Side-chain swaps in an antibody Fv against a bacterial Ig-like domain

The target is a bacterial Ig-like domain-containing protein from Chloroflexota.

Target sequence, possibly a single domain: MTFNLALDFEGIGDESVVRSDTVLLRGRTAPDAIVSVNGVIIPVQADGTFELTLALDPGPNLIEIVASDLDGNSVSSSLAIISIPEDSP

Starting Fv, numbered sequentially along each chain: VH: EVHLQQSGPELVKPGASVKMSCKTSGYTFINDDMHWMKQSHGKSLEWIGGIQLLTGKTTYNQKFKVRATLTVGRSSSTAYMDLRSLTSEDSAVYYCVRDSVFLDYPMDVWGAGTTVTVSS VL: DIVLTQSPGSLTVSLGQRATISCRASESVRILRFSLMHWYQQKPGQSPKLLIYRASNLAFGIPARFNGSGSGTDFALTINPVEADDVATYFCQQDLKLPLTFGGGTKLEIK

A model of the two together, with the target as the first chain:
Amino acid sequence: MTFNLALDFEGIGDESVVRSDTVLLRGRTAPDAIVSVNGVIIPVQADGTFELTLALDPGPNLIEIVASDLDGNSVSSSLAIISIPEDSP
Amino acid sequence: EVHLQQSGPELVKPGASVKMSCKTSGYTFINDDMHWMKQSHGKSLEWIGGIQLLTGKTTYNQKFKVRATLTVGRSSSTAYMDLRSLTSEDSAVYYCVRDSVFLDYPMDVWGAGTTVTVSS
Amino acid sequence: DIVLTQSPGSLTVSLGQRATISCRASESVRILRFSLMHWYQQKPGQSPKLLIYRASNLAFGIPARFNGSGSGTDFALTINPVEADDVATYFCQQDLKLPLTFGGGTKLEIK
């Protein structure tokens, strides 16, 4: 029996709009999980939290997040984040 | 539930500065922005500038850039606007506004406003 | 700057009638499938209250008698039926480009 692996995001979601060329991706999963963002493995804290500052291109950015645990369970999420970068000084 | 508590009214002389505050309860400082708006009596709103609550990075309307400074105190959950070199044309109500990056609600939470009166 | 032109500047209607307020942007406020045009209600002595976001979406707690429409440069807010609680000034606002800009406002009155 495979149980569902948690993957939740804080302060960002699909189709979010940001006025920056960066955004903080913060989320929570199981403490022993491995998280990748667009294929790059990132650290997960002891409480299951993770965060990554993402560089964004102007317009739509597709962010693929995959969490996997040691039992081989996985869950994924796709976020489309729209960047309207500031052009003022 | 998010609430913005703005500082009380200011009566100042021309040439003075005012620093007003906007305290947030009920939301995180992660990717949200805070914006400041000016509304002169009987008129529409003007955008003064915005600040990223996480980083403190600011943007300004060029009209206000020389005289306005936006800051945030993350430990106190409070955003600030310092407006300098005041004239009678600065008499207005000033609002802080939370701008959420969530797709549902741009600029959905407004403070009650800080009234600034510049008397000669 | 993107200039937002609202019309009419003021509007008087009877209770139960339809009110329509238009907002025209000097350039498109669209990115992808989204029009970044929003509508606010402001009653005397109060801060603005979000009614409609991204042209046509009702904000939380807003009655269905408020309806937003349009895309690109031409937008409308429709109130049908108008109720006494709707006496206010209405503003459109765009947030596609800095500086953020507002329309000049439309004052709604009940005769």

All structures and binding effects described here are computed, and none has been measured.

1. The first mutant is VH Asn31Thr. In CDR-H1, Asn31 hydrogen-bonds to the backbone of target Gly11 and Leu24 and rests against Val23 and Leu24. Computed binding goes down sharply, so the starting design remains the baseline. No reliable pose emerges, but threonine probably cannot bridge two stretches of backbone as the amide does.

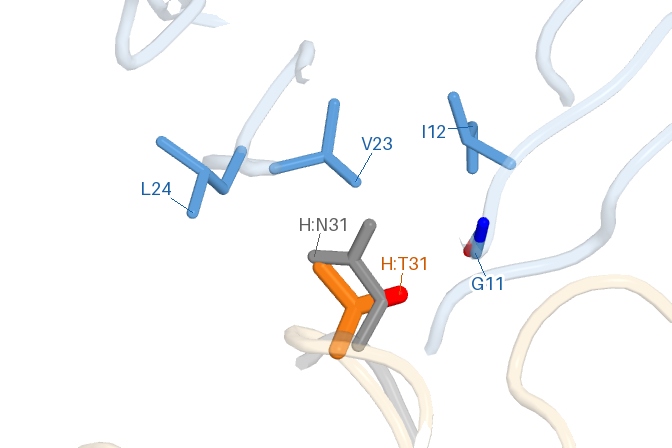
VH Asn31Thr overlaid on the earlier pose, with the old side chain gray, the new one orange, and target Gly11, Ile12, Val23 and Leu24 blue. These views use one predicted model apiece and draw its polar contacts as dashes; the text follows the consensus of the predictions, so the two can differ.

2. VH Phe102Leu + Leu103Ser changes CDR-H3, where Phe102 lies against target Gly11 and Ile12, and Leu103 against target Glu15. The modelled interaction gets stronger, and this mutant becomes the baseline. Both smaller residues keep those contacts, while VL Arg54 gains a hydrogen bond to the Glu15 backbone. Less bulk may let this target loop settle closer, though neither swap can be credited alone.

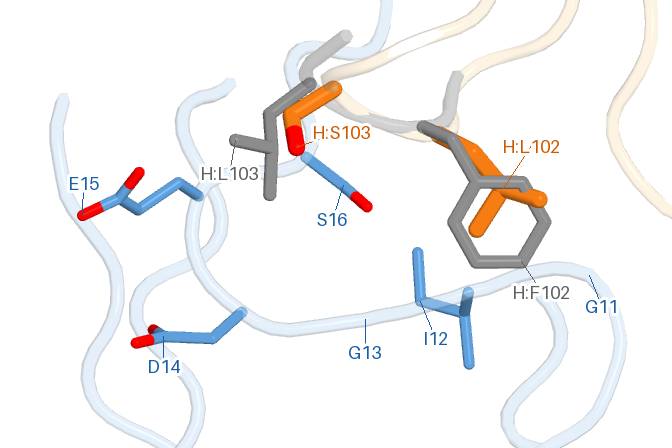
VH Phe102Leu + Leu103Ser beside target residues Gly11 to Ser16.

3. In CDR-L3, VL Leu96Val + Leu98Thr replaces two leucines: Leu96 grazes target Arg19 and Ile84, and Leu98 sits against Arg19 and Glu86. Predicted binding is essentially unchanged, and the baseline stays. Val96 only brushes target Ile84, and Thr98 target Asp87. New contacts, including a salt bridge from VL Asp95 to target Arg19, may offset the lost packing.

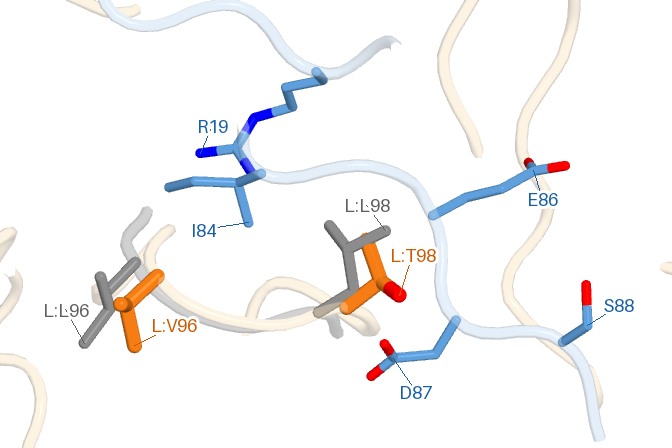
VL Leu96Val + Leu98Thr with target Arg19, Ile84, Glu86 and Asp87.

4. VH Asp33Val + Gln52Lys alters CDR-H1 and CDR-H2 residues that only skim target Arg19 and, for Gln52, Ser20. The result is a large predicted loss, and the pair is dropped. The complex cannot be placed with confidence. Removing an acid and adding a lysine beside an arginine plausibly makes the site too positive.

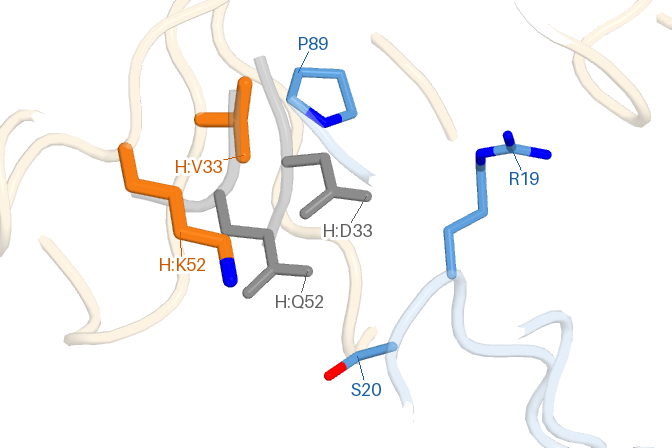
VH Asp33Val + Gln52Lys with target Arg19 and Ser20.

5. VH Asp33Glu adds one methylene to the aspartate that just reaches target Arg19. Computed binding goes up substantially, giving a new baseline. Glu33 lies against target Val18 and Arg19, forms a salt bridge with Arg19 and hydrogen-bonds to its backbone. The extra reach seems to put the charge where it is useful. Elsewhere, VH Lys57 gains a hydrogen bond to target Thr22, while VL Asp95 loses one to Arg19.

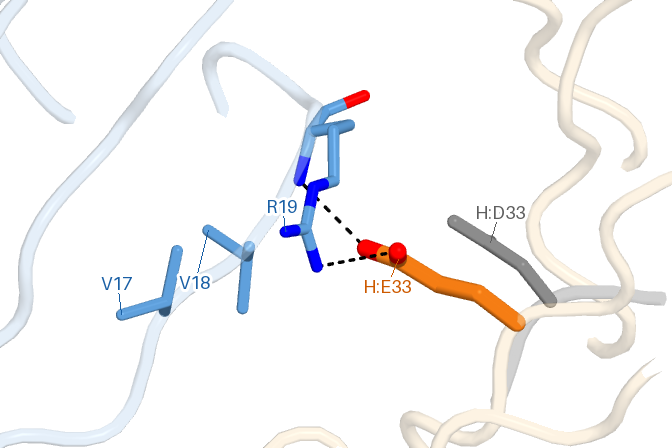
VH Asp33Glu with target Val17, Val18 and Arg19.

6. Next comes VH Asn31Leu + VL Phe34Arg. Asn31 holds the backbone of target Gly11 and Leu24, and Phe34, in CDR-L1, contacts target Glu15 and Ile82. The pair is predicted to be very harmful and is not kept. There is no dependable pose to inspect, but leucine cannot make the amide's hydrogen bonds, which may be damaging whatever the arginine does.

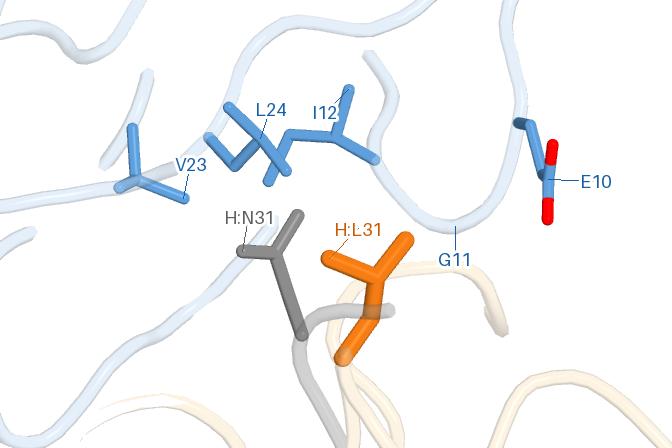
VH Asn31Leu overlaid on the earlier pose, near target Gly11, Val23 and Leu24.

7. VH Asn31Met + VL Arg54Asp replaces the same backbone-binding asparagine and a CDR-L2 arginine that engages both the carboxylate and the backbone of target Glu15. The modelled interaction gets much weaker, leaving the baseline in place. The pose is uncertain. Methionine lacks the amide and aspartate would likely repel Glu15, so either could be responsible.

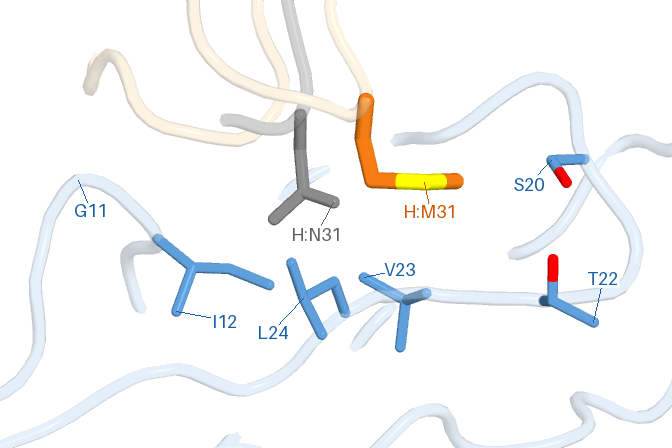
VH Asn31Met with target Gly11, Ile12, Val23 and Leu24.

8. Within CDR-L1, VL Arg33Trp + Leu36Phe puts aromatics in place of an arginine salt-bridged to target Glu15 and a leucine touching target Val17. Computed binding falls steeply, and neither swap is retained. Trp33 finds no lasting contact. Phe36 reaches target Val17 and Ile82, but VL Ile31 comes off Ile82. The lost charge pair and crowding by the rings are both plausible causes.

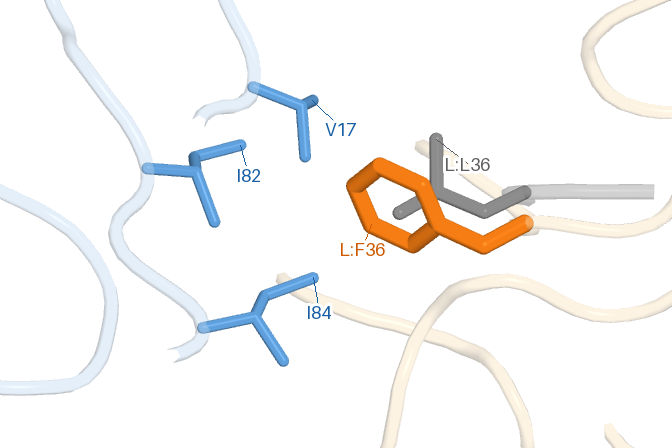
VL Leu36Phe with target Val17, Ile82 and Ile84.

9. VH Tyr27Gly + VL Asp95Gly changes a CDR-H1 tyrosine hydrogen-bonded to target Glu10 and a CDR-L3 aspartate paired with target Arg19. This is predicted to weaken binding greatly, so the baseline holds. Gly27 makes no stable contact, and Gly95 offers Arg19 only a backbone hydrogen bond. VH Glu33 also loses its polar bonds to Arg19, suggesting that the disturbance spreads beyond the missing side chains.

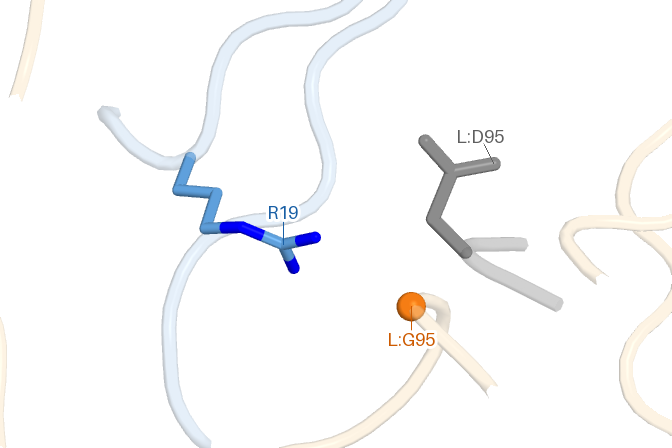
VL Asp95Gly with target Arg19.

10. In VH Asp99Asn + VL Leu100Tyr, the CDR-H3 aspartate starts out salt-bridged to target Arg19, while the CDR-L3 leucine has no persistent target contact. A large predicted loss rules the mutant out. Tyr100 hydrogen-bonds to Arg19, but Asn99 disengages and VH Glu33 loses its salt bridge and hydrogen bond there. One acid fewer and an added ring probably upset the arrangement around the arginine.

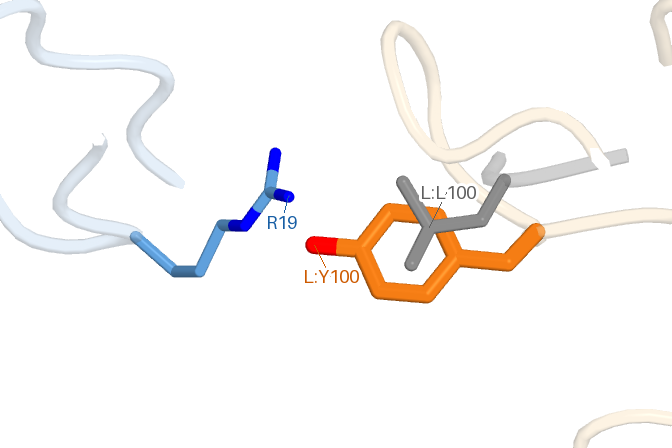
VL Leu100Tyr with target Arg19.

11. VH Tyr27Phe + Phe29Trp exchanges two CDR-H1 aromatics, the first hydrogen-bonded to target Glu10 and the second resting on Gly11. Computed binding goes down a long way, and the baseline is unchanged. Neither new ring holds a contact. VH Ile30 leaves target Leu24 for Glu10 and Gly11, and VH Glu33 loses contacts with Arg19. The missing hydroxyl, the larger ring or both seem to reposition the loop.

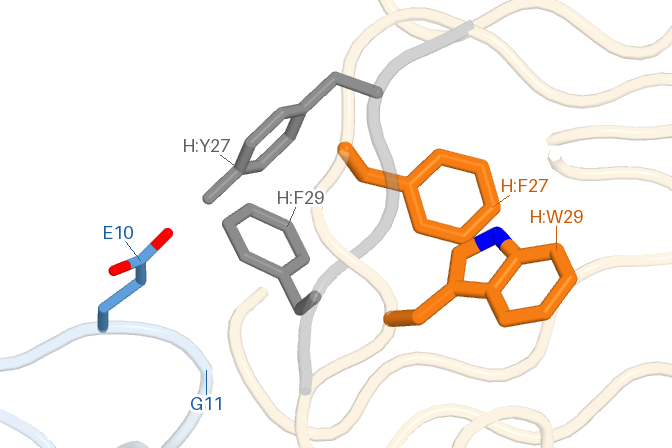
VH Tyr27Phe + Phe29Trp with target Glu10 and Gly11.

12. VH Tyr27Phe + VL Arg33Gln involves the tyrosine bonded to target Glu10 and the arginine paired with target Glu15. The combination is predicted to be harmful, though less so than the previous mutant, and is set aside. Phe27 has no steady partner, Gln33 merely grazes Glu15, and VH Glu33 again loses contacts with target Arg19. Giving up polar links to two target acids is the likely cost.

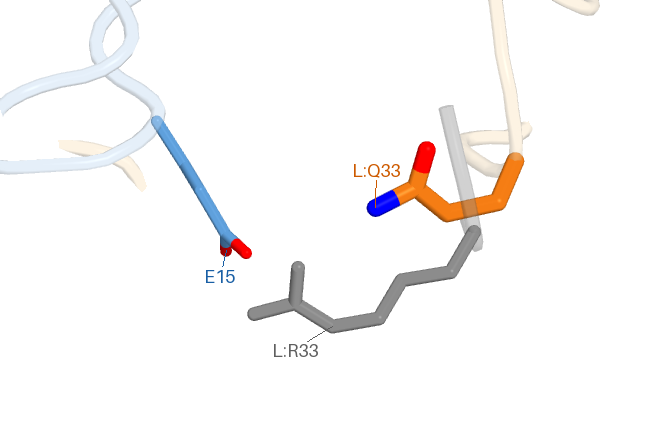
VL Arg33Gln with target Glu15.

13. VH Asn31Gln + Lys57Gln lengthens the amide that bridges target Gly11 and Leu24, and replaces a CDR-H2 lysine bonded to target Asp21 and Thr22. The modelled interaction gets far weaker, so the baseline stands. No trustworthy pose results. Glutamine may be too long for the backbone site, although losing the lysine's charge could also contribute.

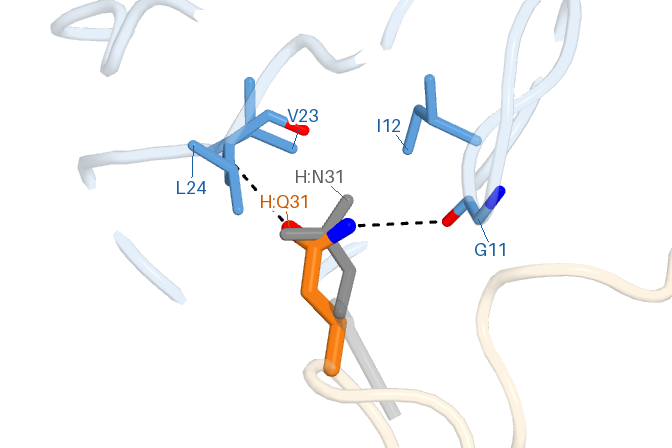
VH Asn31Gln with target Gly11, Ile12, Val23 and Leu24.

14. VH Thr59Val + VL Leu98His changes a CDR-H2 threonine lying against target Arg19 and Glu86, and a CDR-L3 leucine now against target Ile84. This brings a predicted gain, and both swaps enter the baseline. The new residues preserve that packing, His98 adds a hydrogen bond to Arg19, and the VL Asp95 backbone regains another. These bonds may outweigh the salt bridges that VH Glu33 and Asp99 lose to Arg19, but the two swaps' shares cannot be separated.

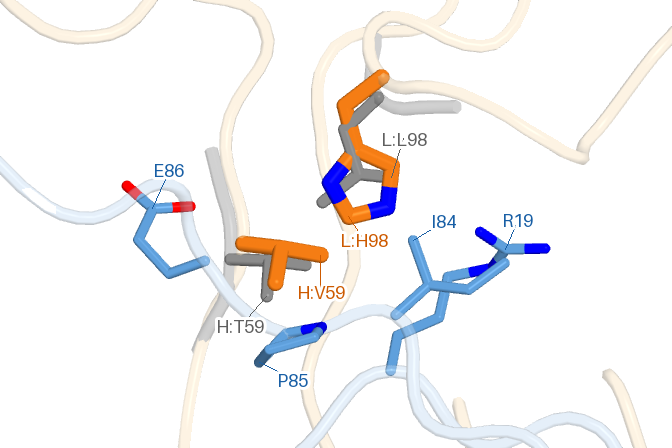
VH Thr59Val + VL Leu98His with target Arg19, Ile84, Pro85 and Glu86.

15. VL Ile31Phe + Arg54Phe replaces a CDR-L1 isoleucine seated on target Pro60 and Ile82, and the arginine that holds target Glu15. The pair is predicted to weaken binding severely and is discarded. The pose shifts: Phe31 meets target Gly59 and Ser83 to Pro85, Phe54 just brushes Val17, and VH Glu33 and Val59 lose contacts with Arg19. Added bulk and the lost Glu15 bonds probably displace the Fv.

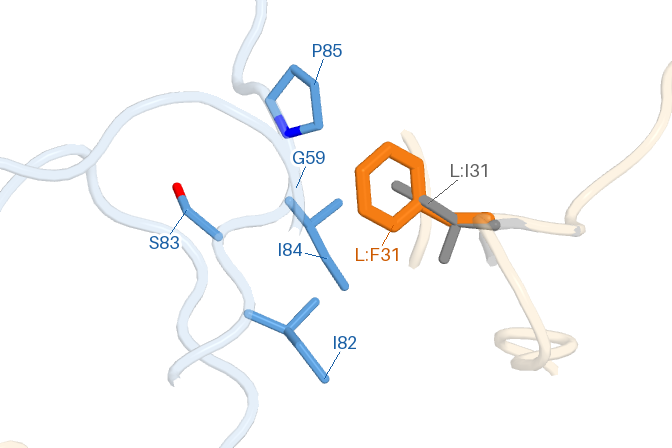
VL Ile31Phe, with the old binder overlaid on the new pose, near target Gly59 and Ile82 to Pro85.

The best design overall is mutant 14, carrying VH Asp33Glu + Thr59Val + Phe102Leu + Leu103Ser and VL Leu98His. It shows a large predicted gain over the start, with a confidently modelled interface.

Final sequence: VH: EVHLQQSGPELVKPGASVKMSCKTSGYTFINDEMHWMKQSHGKSLEWIGGIQLLTGKTVYNQKFKVRATLTVGRSSSTAYMDLRSLTSEDSAVYYCVRDSVLSDYPMDVWGAGTTVTVSS VL: DIVLTQSPGSLTVSLGQRATISCRASESVRILRFSLMHWYQQKPGQSPKLLIYRASNLAFGIPARFNGSGSGTDFALTINPVEADDVATYFCQQDLKHPLTFGGGTKLEIK

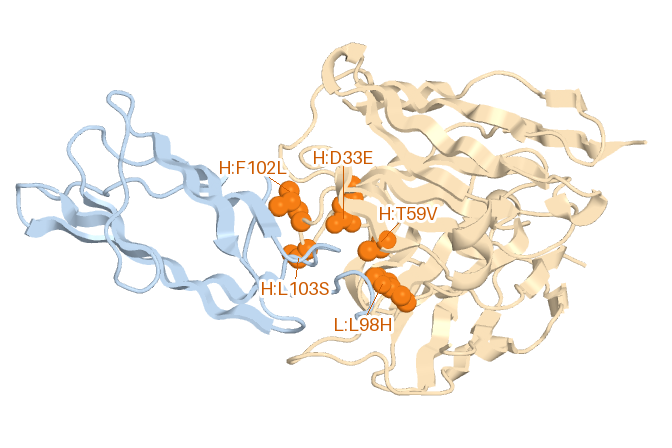
The final complex, with the target pale blue, the binder pale orange and the side chains that differ from the start as orange spheres.

The predictions favor a binder that surrounds target Arg19 with acids and hydrogen-bonding groups. Glutamate at VH 33 is the clearest preference, as the only gain traced to a single swap. VL Asp95 and His98 also engage that arginine, with VH Val59 alongside. VH 31 appears to need asparagine to bridge the target backbone at Gly11 and Leu24: every replacement comes with a large predicted loss, although only threonine is tested alone.

Along the target's acidic Glu10 to Glu15 stretch, the favored residues are tyrosine at VH 27, arginine at VL 54 and probably VL 33, and the smaller leucine and serine pair at VH 102 and 103. Aliphatic side chains at VL 31, 32 and 36 suit target Pro60, Ile82 and Val17. Judging from paired swaps, the predictions disfavor removing acids or adding positive charge near Arg19, removing the partners of Glu10 and Glu15, and placing larger aromatics at VH 29 or VL 31, 33 and 36.